Scientist: A glutamine on a helix of this Bacillales esterase/lipase is touched by every CDR loop of our starting nanobody.

The target sequence: MKYFVEDIFLNGHKQAVLLLHSFTSNAKEMHYVAKMLHNKGYTSYAPNLAGHGASPEQLFASSMEQIWKHSRQAVQFLIDEKYEAITVIGQSLGGVLGIRLANEFPEVKALCIISSPVLERPVEGLEQRVVYYSKRYLQNRGSSEQELEAFLNNHFPRPEEKLIALQQFIVETGKQLHLLKQPLFLAKGMLDEPVFHQSIDIIEQTAQSNIIMKKQYDNSGHLITLGKERQLLTEDIIRFIDGIKKRTV

The starting nanobody: QWQLVESGGGLVQAGGSLRLSCTASGRTVSDHPMGWYRQTAGNEREWVAYILRDGYLLYADSVKGRFTISRDNAKNTVYLQMNSLKPEDTAVYYCAAKVFRRLDYSIRLNRISWGQGTPVTVSS

Here is the predicted structure of the unmutated complex.
């Protein structure tokens, strides 16, 4: 019985790349991008964020503080392994974490942000993601609708408190964009919701980064790393990272 | 050539108000993210406020609720209305515009154009 997704670590000979997945997802969300970067010689590290990669109960038991602490520990691990240059690639929540990491760690030399929010959203939208995740998890195990309702009532009785903390983290990160100086890659899926389009446009306009590559993916929704254009996305990211090396040397 | 000229600085008592203006020439203020920064002696420039191309407003926590950024497209001017001023607001205030230059078809350079600055002193 496999309830757990394993962290991805693919040791290479170039700089390290830290890949951070979205809320309610796991390390597999970043697998394609991690593998393609590794094939180009990069060390690729895609951890499961705290409470992710297992059951919905573990997600509900986690906190935004633990998720943030774990993302910092992921960078520190790469520093301890003697990687002097790290590129962070984050999708959605992962990109929000990436902004904070880039502002905190000078070893983060570049940042790729995919579909990440920096605007306030109604908590109900995030709640719907948690409900959908729980429903898929339980339905794959043969559970009834009554069992789903009982599960949610027992394990997620106060969803608003946890999801408010997540939303506050997103909004507070948006107030820190003026500190962001690293080269930026920004990606938006044109089929994504307007709030994410506007968020990418805000990041572009408020960051202090000297080098910005901004790309649109016409046939992609929110999770571009899992869609039809994931190969094009990865090629664009590689081009971005390689282009920074030429301009920084 | 893009030029930004600040005006409206001066001496004011704590609790007072000032309105800073930033008039642009060479480019249209509504086509660029515009903002205000401030600087005290010996320190780096501190971000104060932005007004984005679509009119979205952002404020530093230290000034939120007291300062208002706005834009008058007919006068090609950006304003900073500063109310309830405190001695710690004493600084040289700089207008800033973000200009993107295309380096190639995929990559753009982000440049900040600065005005000369306008001093503000808030006495207790």
């Amino acid at each position: 019985m496999k309830y757990f997704v394993e962290d991805i670590f693919l040791n290479g000979h170039k700089q390290a790349v830290l890949l951070l997945h979205s809320f309610t997802s796991n390390a597999k969300e970043m697998h394609y991008v991690a593998k393609m970067l590794h094939n180009k010689g990069y060390t690729s590290y895609a951890p499961n964020l705290a409470g992710h990669g297992a059951s919905p109960e573990q997600l509900f038991a986690s906190s935004m503080e633990q998720i943030w602490k774990h993302s910092r520990q992921a960078v520190q691990f790469l520093i301890d392994e003697k990687y002097e240059a790290i590129t962070v690639i984050g999708q959605s929540l992962g990109g929000v974490l990436g902004i904070r990491l880039a502002n905190e760690f000078p070893e983060v030399k570049a940042l790729c942000i995919i579909s990440s929010p920096v605007l306030e959203r109604p908590v109900e939208g995030l709640e719907q993601r948690v409900v959908y995740y729980s429903k898929r998890y339980l339905q794959n195990r043969g559970s009834s609708e009554q069992e789903l309702e009982a599960f949610l009532n027992n394990h997620f009785p106060r969803p608003e408190e946890k999801l408010i903390a997540l939303q506050q983290f997103i909004v507070e990160t948006g107030k820190q964009l003026h500190l962001l100086k690293q080269p930026l890659f920004l990606a938006k899926g044109m089929l994504d919701e307007p709030v994410f389009h506007q968020s990418i446009d805000i990041i572009e306009q408020t960051a202090q980064s000297n080098i910005i590559m901004k790309k649109q993916y016409d046939n992609s929704g929110h999770l571009i790393t899992l869609g039809k254009e994931r190969q094009l996305l990865t090629e664009d990211i590689i081009r971005f990272i390689d282009g920074i090396k030429k301009r920084t040397v | 050539q893009w030029q930004l000229v600040e005006s409206g600085g001066g001496l004011v008592q704590a609790g007072g108000s000032l309105r800073l203006s930033c008039t642009a020439s060479g480019r249209t203020v509504s086509d660029h993210p515009m903002g205000w920064y401030r600087q005290t002696a010996g320190n780096e420039r501190e971000w104060v406020a932005y007004i984005l191309r679509d009119g979205y407003l952002l404020y530093a926590d230290s000034v939120k609720g007291r300062f208002t950024i706005s834009r008058d497209n007919a006068k090609n001017t950006v304003y900073l209305q500063m109310n309830s001023l405190k001695p710690e607001d004493t600084a040289v205030y700089y207008c800033a515009a973000k200009v993107f230059r295309r380096l190639d078809y995929s990559i753009r350079l982000n440049r900040i154009s600065w005005g000369q600055g306008t001093p503000v002193t808030v006495s207790s």

What surrounds that glutamine?

Colleague: It is Q205, numbering each chain sequentially rather than by an antibody scheme. Its helix leads through a loop, A207 to N210, into a strand, I211 to K214. Another target helix presents R239 and R247. All structures and binding effects here are computed, not measured.

Scientist: Rate the nanobody swap S106→G, in CDR3, as positive, negative or null for affinity.

Colleague: Positive, by prediction, so this mutant becomes the best design so far. Serine only grazes the target from I212 to K215, and glycine does much the same without reaching K215. Nanobody F100 also loses contact with target I212. The contacts don't explain the gain; perhaps glycine lets the loop bend more comfortably.

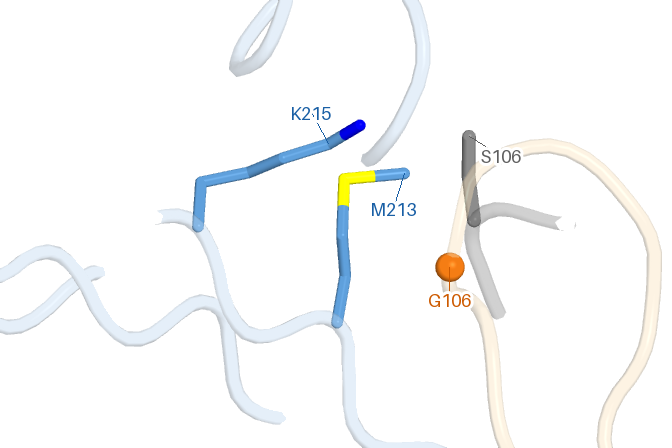
S106→G, with the old side chain in gray, the new residue in orange, and target M213 and K215 in blue. Each close-up shows one of several predicted models, with close polar atoms joined by dashes; only those that persist from model to model count as bonds in the text.

Scientist: Does L52→Q + R108→M leave binding intact?

Colleague: No, it severely impairs predicted binding. L52, in CDR2, rests against target I202 and Q205, while R108, in CDR3, has a salt bridge to target E204 and a backbone hydrogen bond with I212. The mutant has no reliable placement on the target. A polar amide may suit I202 poorly, but the swaps can't be judged separately here.

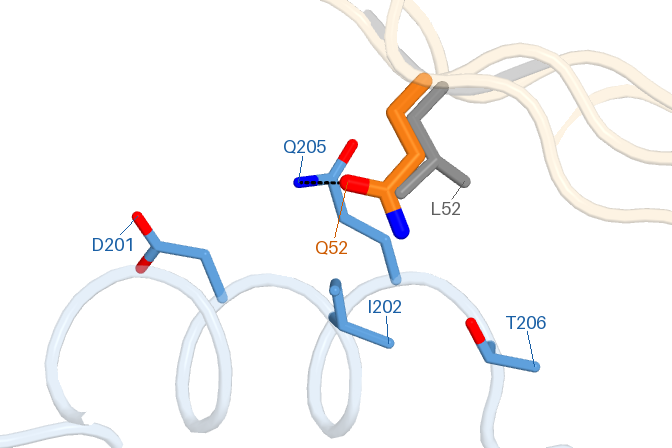
L52→Q beside target D201, I202, Q205 and T206.

Scientist: Verdict on N110→G?

Colleague: Detrimental, as modelled. This CDR3 position keeps its backbone hydrogen bond with target N210 but loses its packing against N210 and I212. Nanobody K98 also lets go of target Q205, though F100 regains I212. A side chain at 110 probably helps seat CDR3 where the target's loop meets its strand.

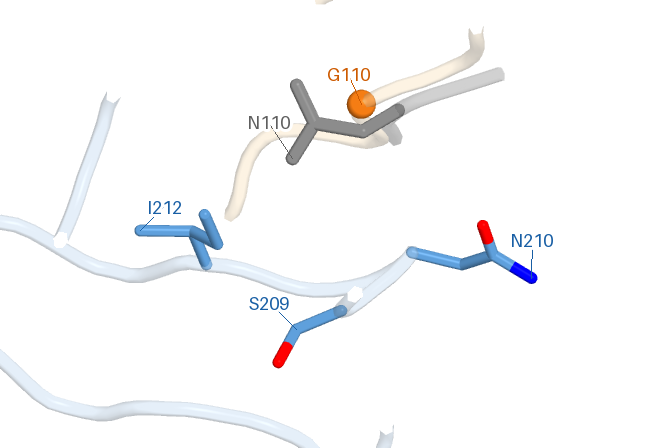
N110→G with target S209, N210 and I212.

Scientist: Characterise the binding outcome of L52→F.

Colleague: Greatly impaired binding is predicted. Leucine lies against target I202 and Q205, whereas with phenylalanine no trustworthy complex emerges. Both are hydrophobic, so I infer that shape matters: the rigid ring may be too bulky against this helix.

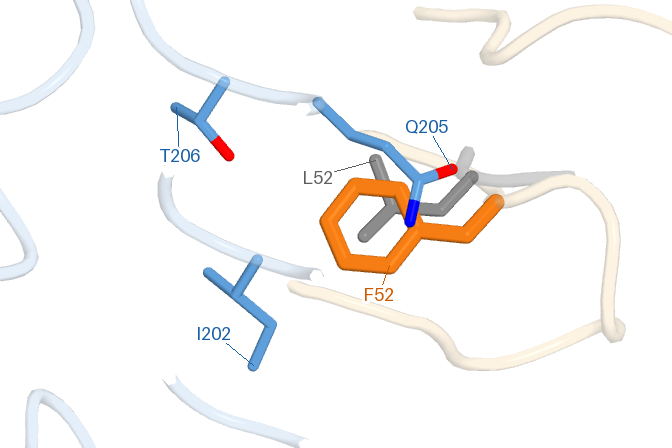
L52→F near target I202, Q205 and T206.

Scientist: Tell me whether the Y50→P + R53→K mutant gains or loses affinity.

Colleague: It loses a great deal of predicted affinity. Both swaps are in CDR2. Y50 leans on target T206, while proline makes no lasting contact. Lysine keeps R53's backbone hydrogen bond to target Q205, but neither its packing there nor its salt bridge with E204. Either loss could matter, and proline, lacking a backbone NH, might also distort the nanobody's own strand.

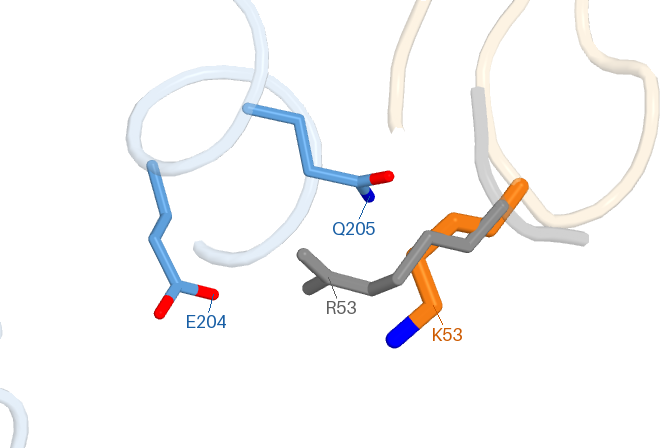
R53→K with target E204 and Q205.

Scientist: Where does N110→H stand relative to the best design so far?

Colleague: About level in the predictions, so it isn't kept. Histidine reproduces asparagine's backbone bond to target N210 and its packing against N210 and I212. Nanobody K98 trades a hydrogen bond to the backbone of target Q205 for one to that of E204. Filling this space seems to matter more than having an amide.

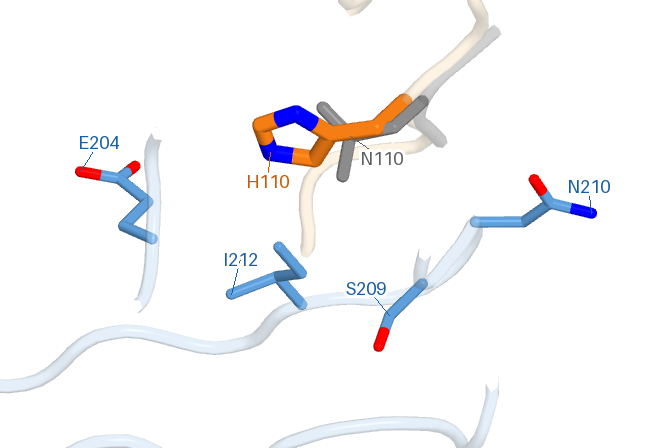
N110→H among target E204, S209, N210 and I212.

Scientist: Is P33→H + K98→V positive, negative or null for affinity?

Colleague: Strongly negative, as computed. P33, in CDR1, touches target Q205. So does K98, in CDR3, which also donates hydrogen bonds to the target backbone at Q205, T206 and A207. The mutant can't be positioned with confidence. Lysine's charged tip suits the exposed carbonyls at a helix end and valine offers nothing similar, but histidine crowding Q205 could also be responsible.

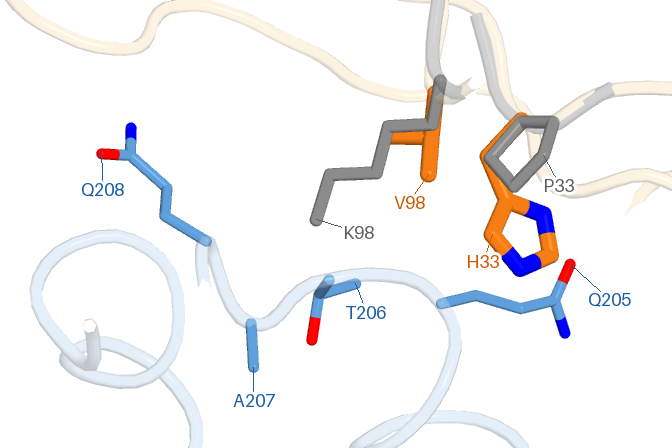
P33→H + K98→V laid onto the earlier design's pose, with target Q205, T206, A207 and Q208.

Scientist: Does L109→I leave binding intact?

Colleague: Yes, predicted binding is essentially untouched, and leucine stays. Either isomer at this CDR3 position only brushes target N210 and I211, with isoleucine also just reaching R247. Such a peripheral contact probably can't discriminate between similar side chains.

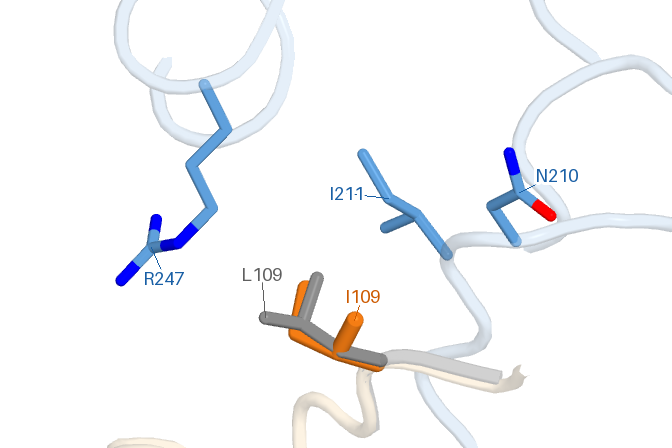
L109→I near target N210, I211 and R247.

Scientist: Verdict on G106→Y?

Colleague: Detrimental, the predictions say. Tyrosine settles against target M213 and R239, where glycine merely skims the strand, so the added contact doesn't account for the result. With glycine ahead of both serine and tyrosine, backbone freedom may be what counts here.

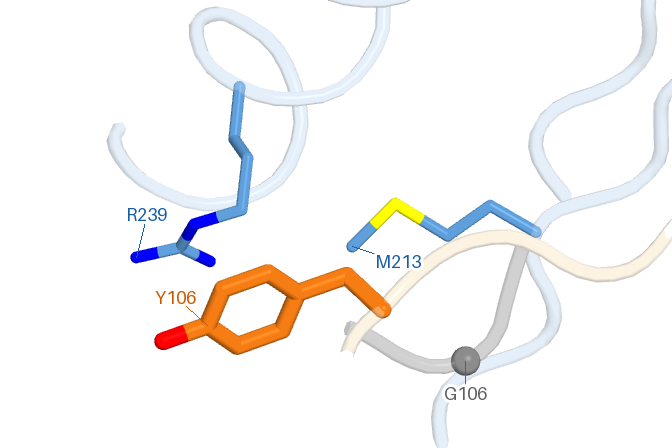
G106→Y with target M213 and R239.

Scientist: Characterise the outcome of R53→Y + L103→Y.

Colleague: Impaired binding, as modelled. Tyrosine at 53 preserves the backbone hydrogen bond and packing with target Q205 but, being uncharged, forfeits the E204 salt bridge. Position 103, in CDR3, has only a glancing contact with target R247 either way. The lost bridge is a plausible cause, though this pair doesn't isolate it.

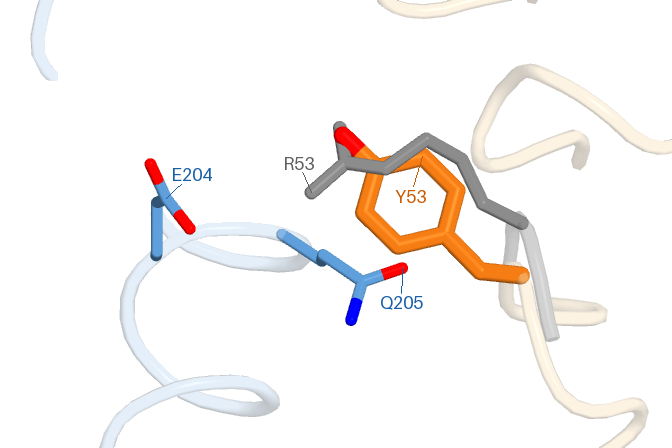
R53→Y beside target E204 and Q205.

Scientist: Does the L103→D mutant gain or lose affinity?

Colleague: It loses predicted affinity. Aspartate turns leucine's faint contact with target R247 into a salt bridge, so the contacts alone would suggest the opposite. An exposed ion pair may not repay the cost of stripping water from its charges.

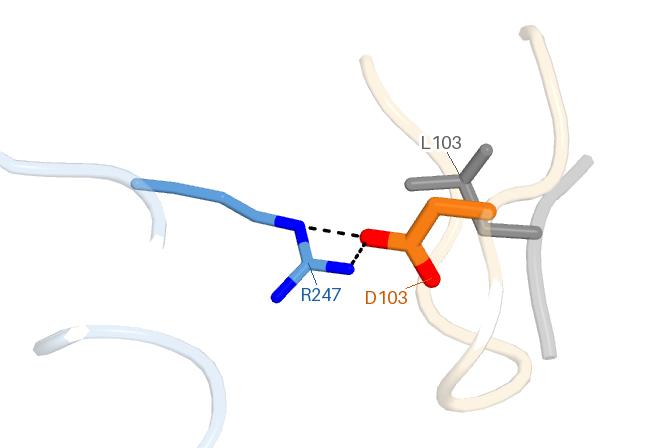
L103→D with target R247.

Scientist: Where does Y105→D + N110→V stand against the best design so far?

Colleague: Ahead, by prediction, and both CDR3 swaps carry forward alongside G106. Y105 has a backbone hydrogen bond to target K215 and lies against R239; aspartate gives these up and only grazes M213 and R239. Valine retains the backbone bond to target N210 and the packing with N210 and I212, while nanobody I107 gains contact with target G243. Valine's preference for an extended backbone could help, as could an acid near the target's arginines, but neither swap can take sole credit.

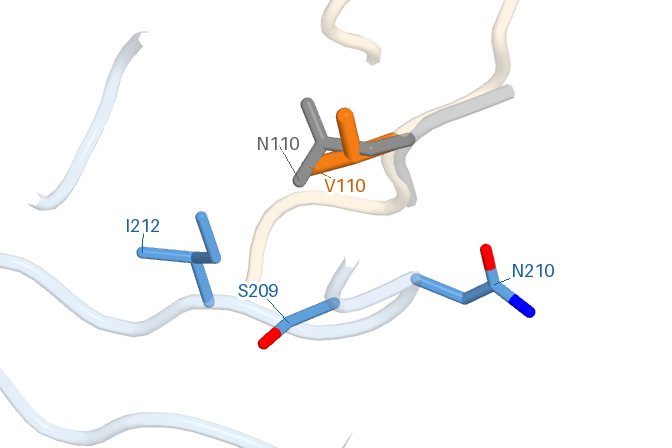
N110→V beside target S209, N210 and I212.

Scientist: Rate L52→K for affinity: positive, negative or null.

Colleague: Negative, by a large predicted margin. Leucine's fit against target I202 and Q205 gives way to a complex too uncertain to interpret. A charge is probably unwelcome beside I202. Together with the glutamine and phenylalanine mutants, this suggests a need for a nonpolar side chain of leucine's size.

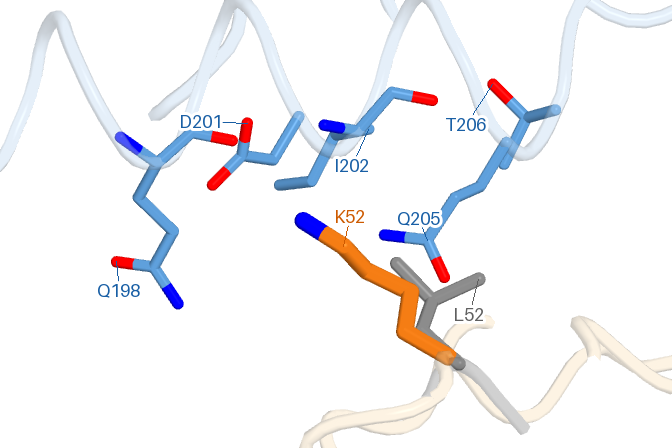
L52→K laid onto the earlier design's pose, with target Q198, D201, I202, Q205 and T206.

Scientist: Does R108→D leave binding intact?

Colleague: Yes, and it is predicted to improve it, making this the best design so far. The backbone hydrogen bond with target I212 survives, but the salt bridge to E204 is replaced by two negative charges close together. Nanobody K98 also loses its bond to the backbone of target T206. These contacts don't explain the improvement, although they suggest that this particular bridge is dispensable.

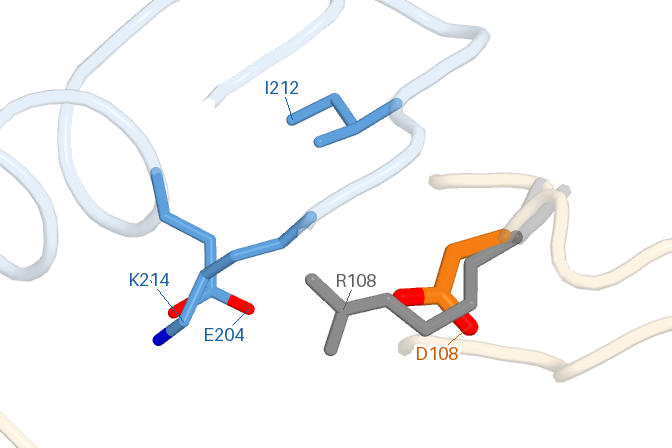
R108→D with target E204, I212 and K214.

Scientist: Verdict on D105→G?

Colleague: Neutral, as computed, so aspartate stays. In the best design so far, D105 now forms a salt bridge with target R247, whereas glycine has only marginal contact with M213 and R239. Either the bridge adds little or glycine's flexibility makes up for it.

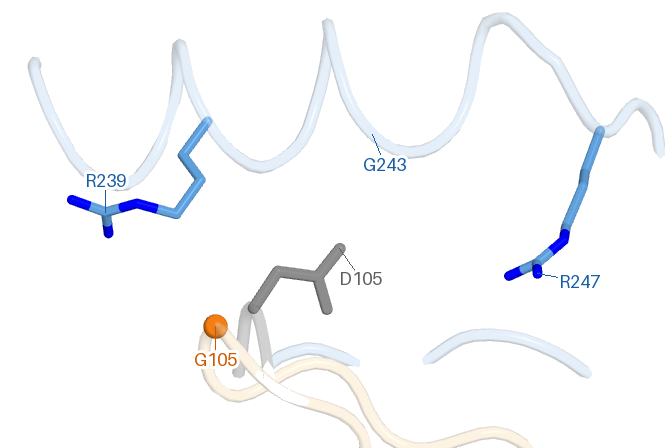
D105→G near target R239, G243 and R247.

Scientist: Which design is best overall?

Colleague: The one carrying Y105→D + S106→G + R108→D + N110→V, all in CDR3. It is predicted to bind far better than the start, with a confidently modelled interface.

Its sequence: QWQLVESGGGLVQAGGSLRLSCTASGRTVSDHPMGWYRQTAGNEREWVAYILRDGYLLYADSVKGRFTISRDNAKNTVYLQMNSLKPEDTAVYYCAAKVFRRLDDGIDLVRISWGQGTPVTVSS

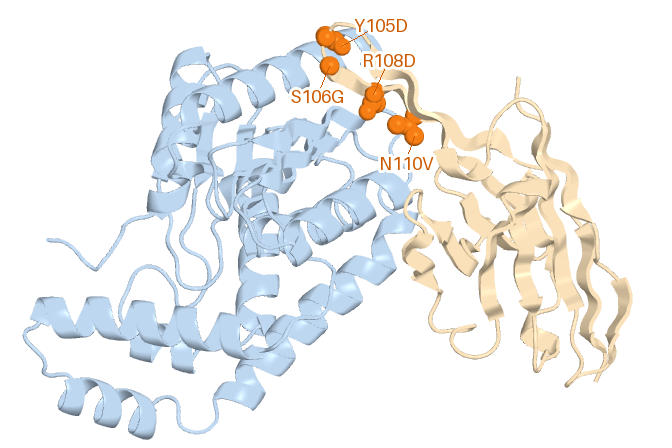
The whole final complex, with the target in pale blue, the nanobody in pale orange, and side chains that differ from the start as orange spheres.

Scientist: What does this target want from a binder?

Colleague: The predictions favor a close fit around the target's Q205 helix. The clearest preference is leucine at nanobody position 52, against I202 and Q205. They also favor keeping P33 on Q205, aromatic Y50 on T206, R53 paired with E204, and K98 bonding to the helix end, though that evidence comes from paired swaps. Framework Y37, W47 and D61 meet target Q208, H178 and K175 respectively, but are untested.

Along the target's loop and strand, the predictions favor backbone hydrogen bonds from nanobody positions 108 and 110, with aspartate over arginine at 108, a side chain such as valine at 110 to cover N210 and I212, and glycine at 106. Positions 105 and 109 look more tolerant. Avoid bulky or charged replacements at 52, glycine at 110, tyrosine at 106 and aspartate at 103, and don't assume that an extra contact or salt bridge means better predicted binding.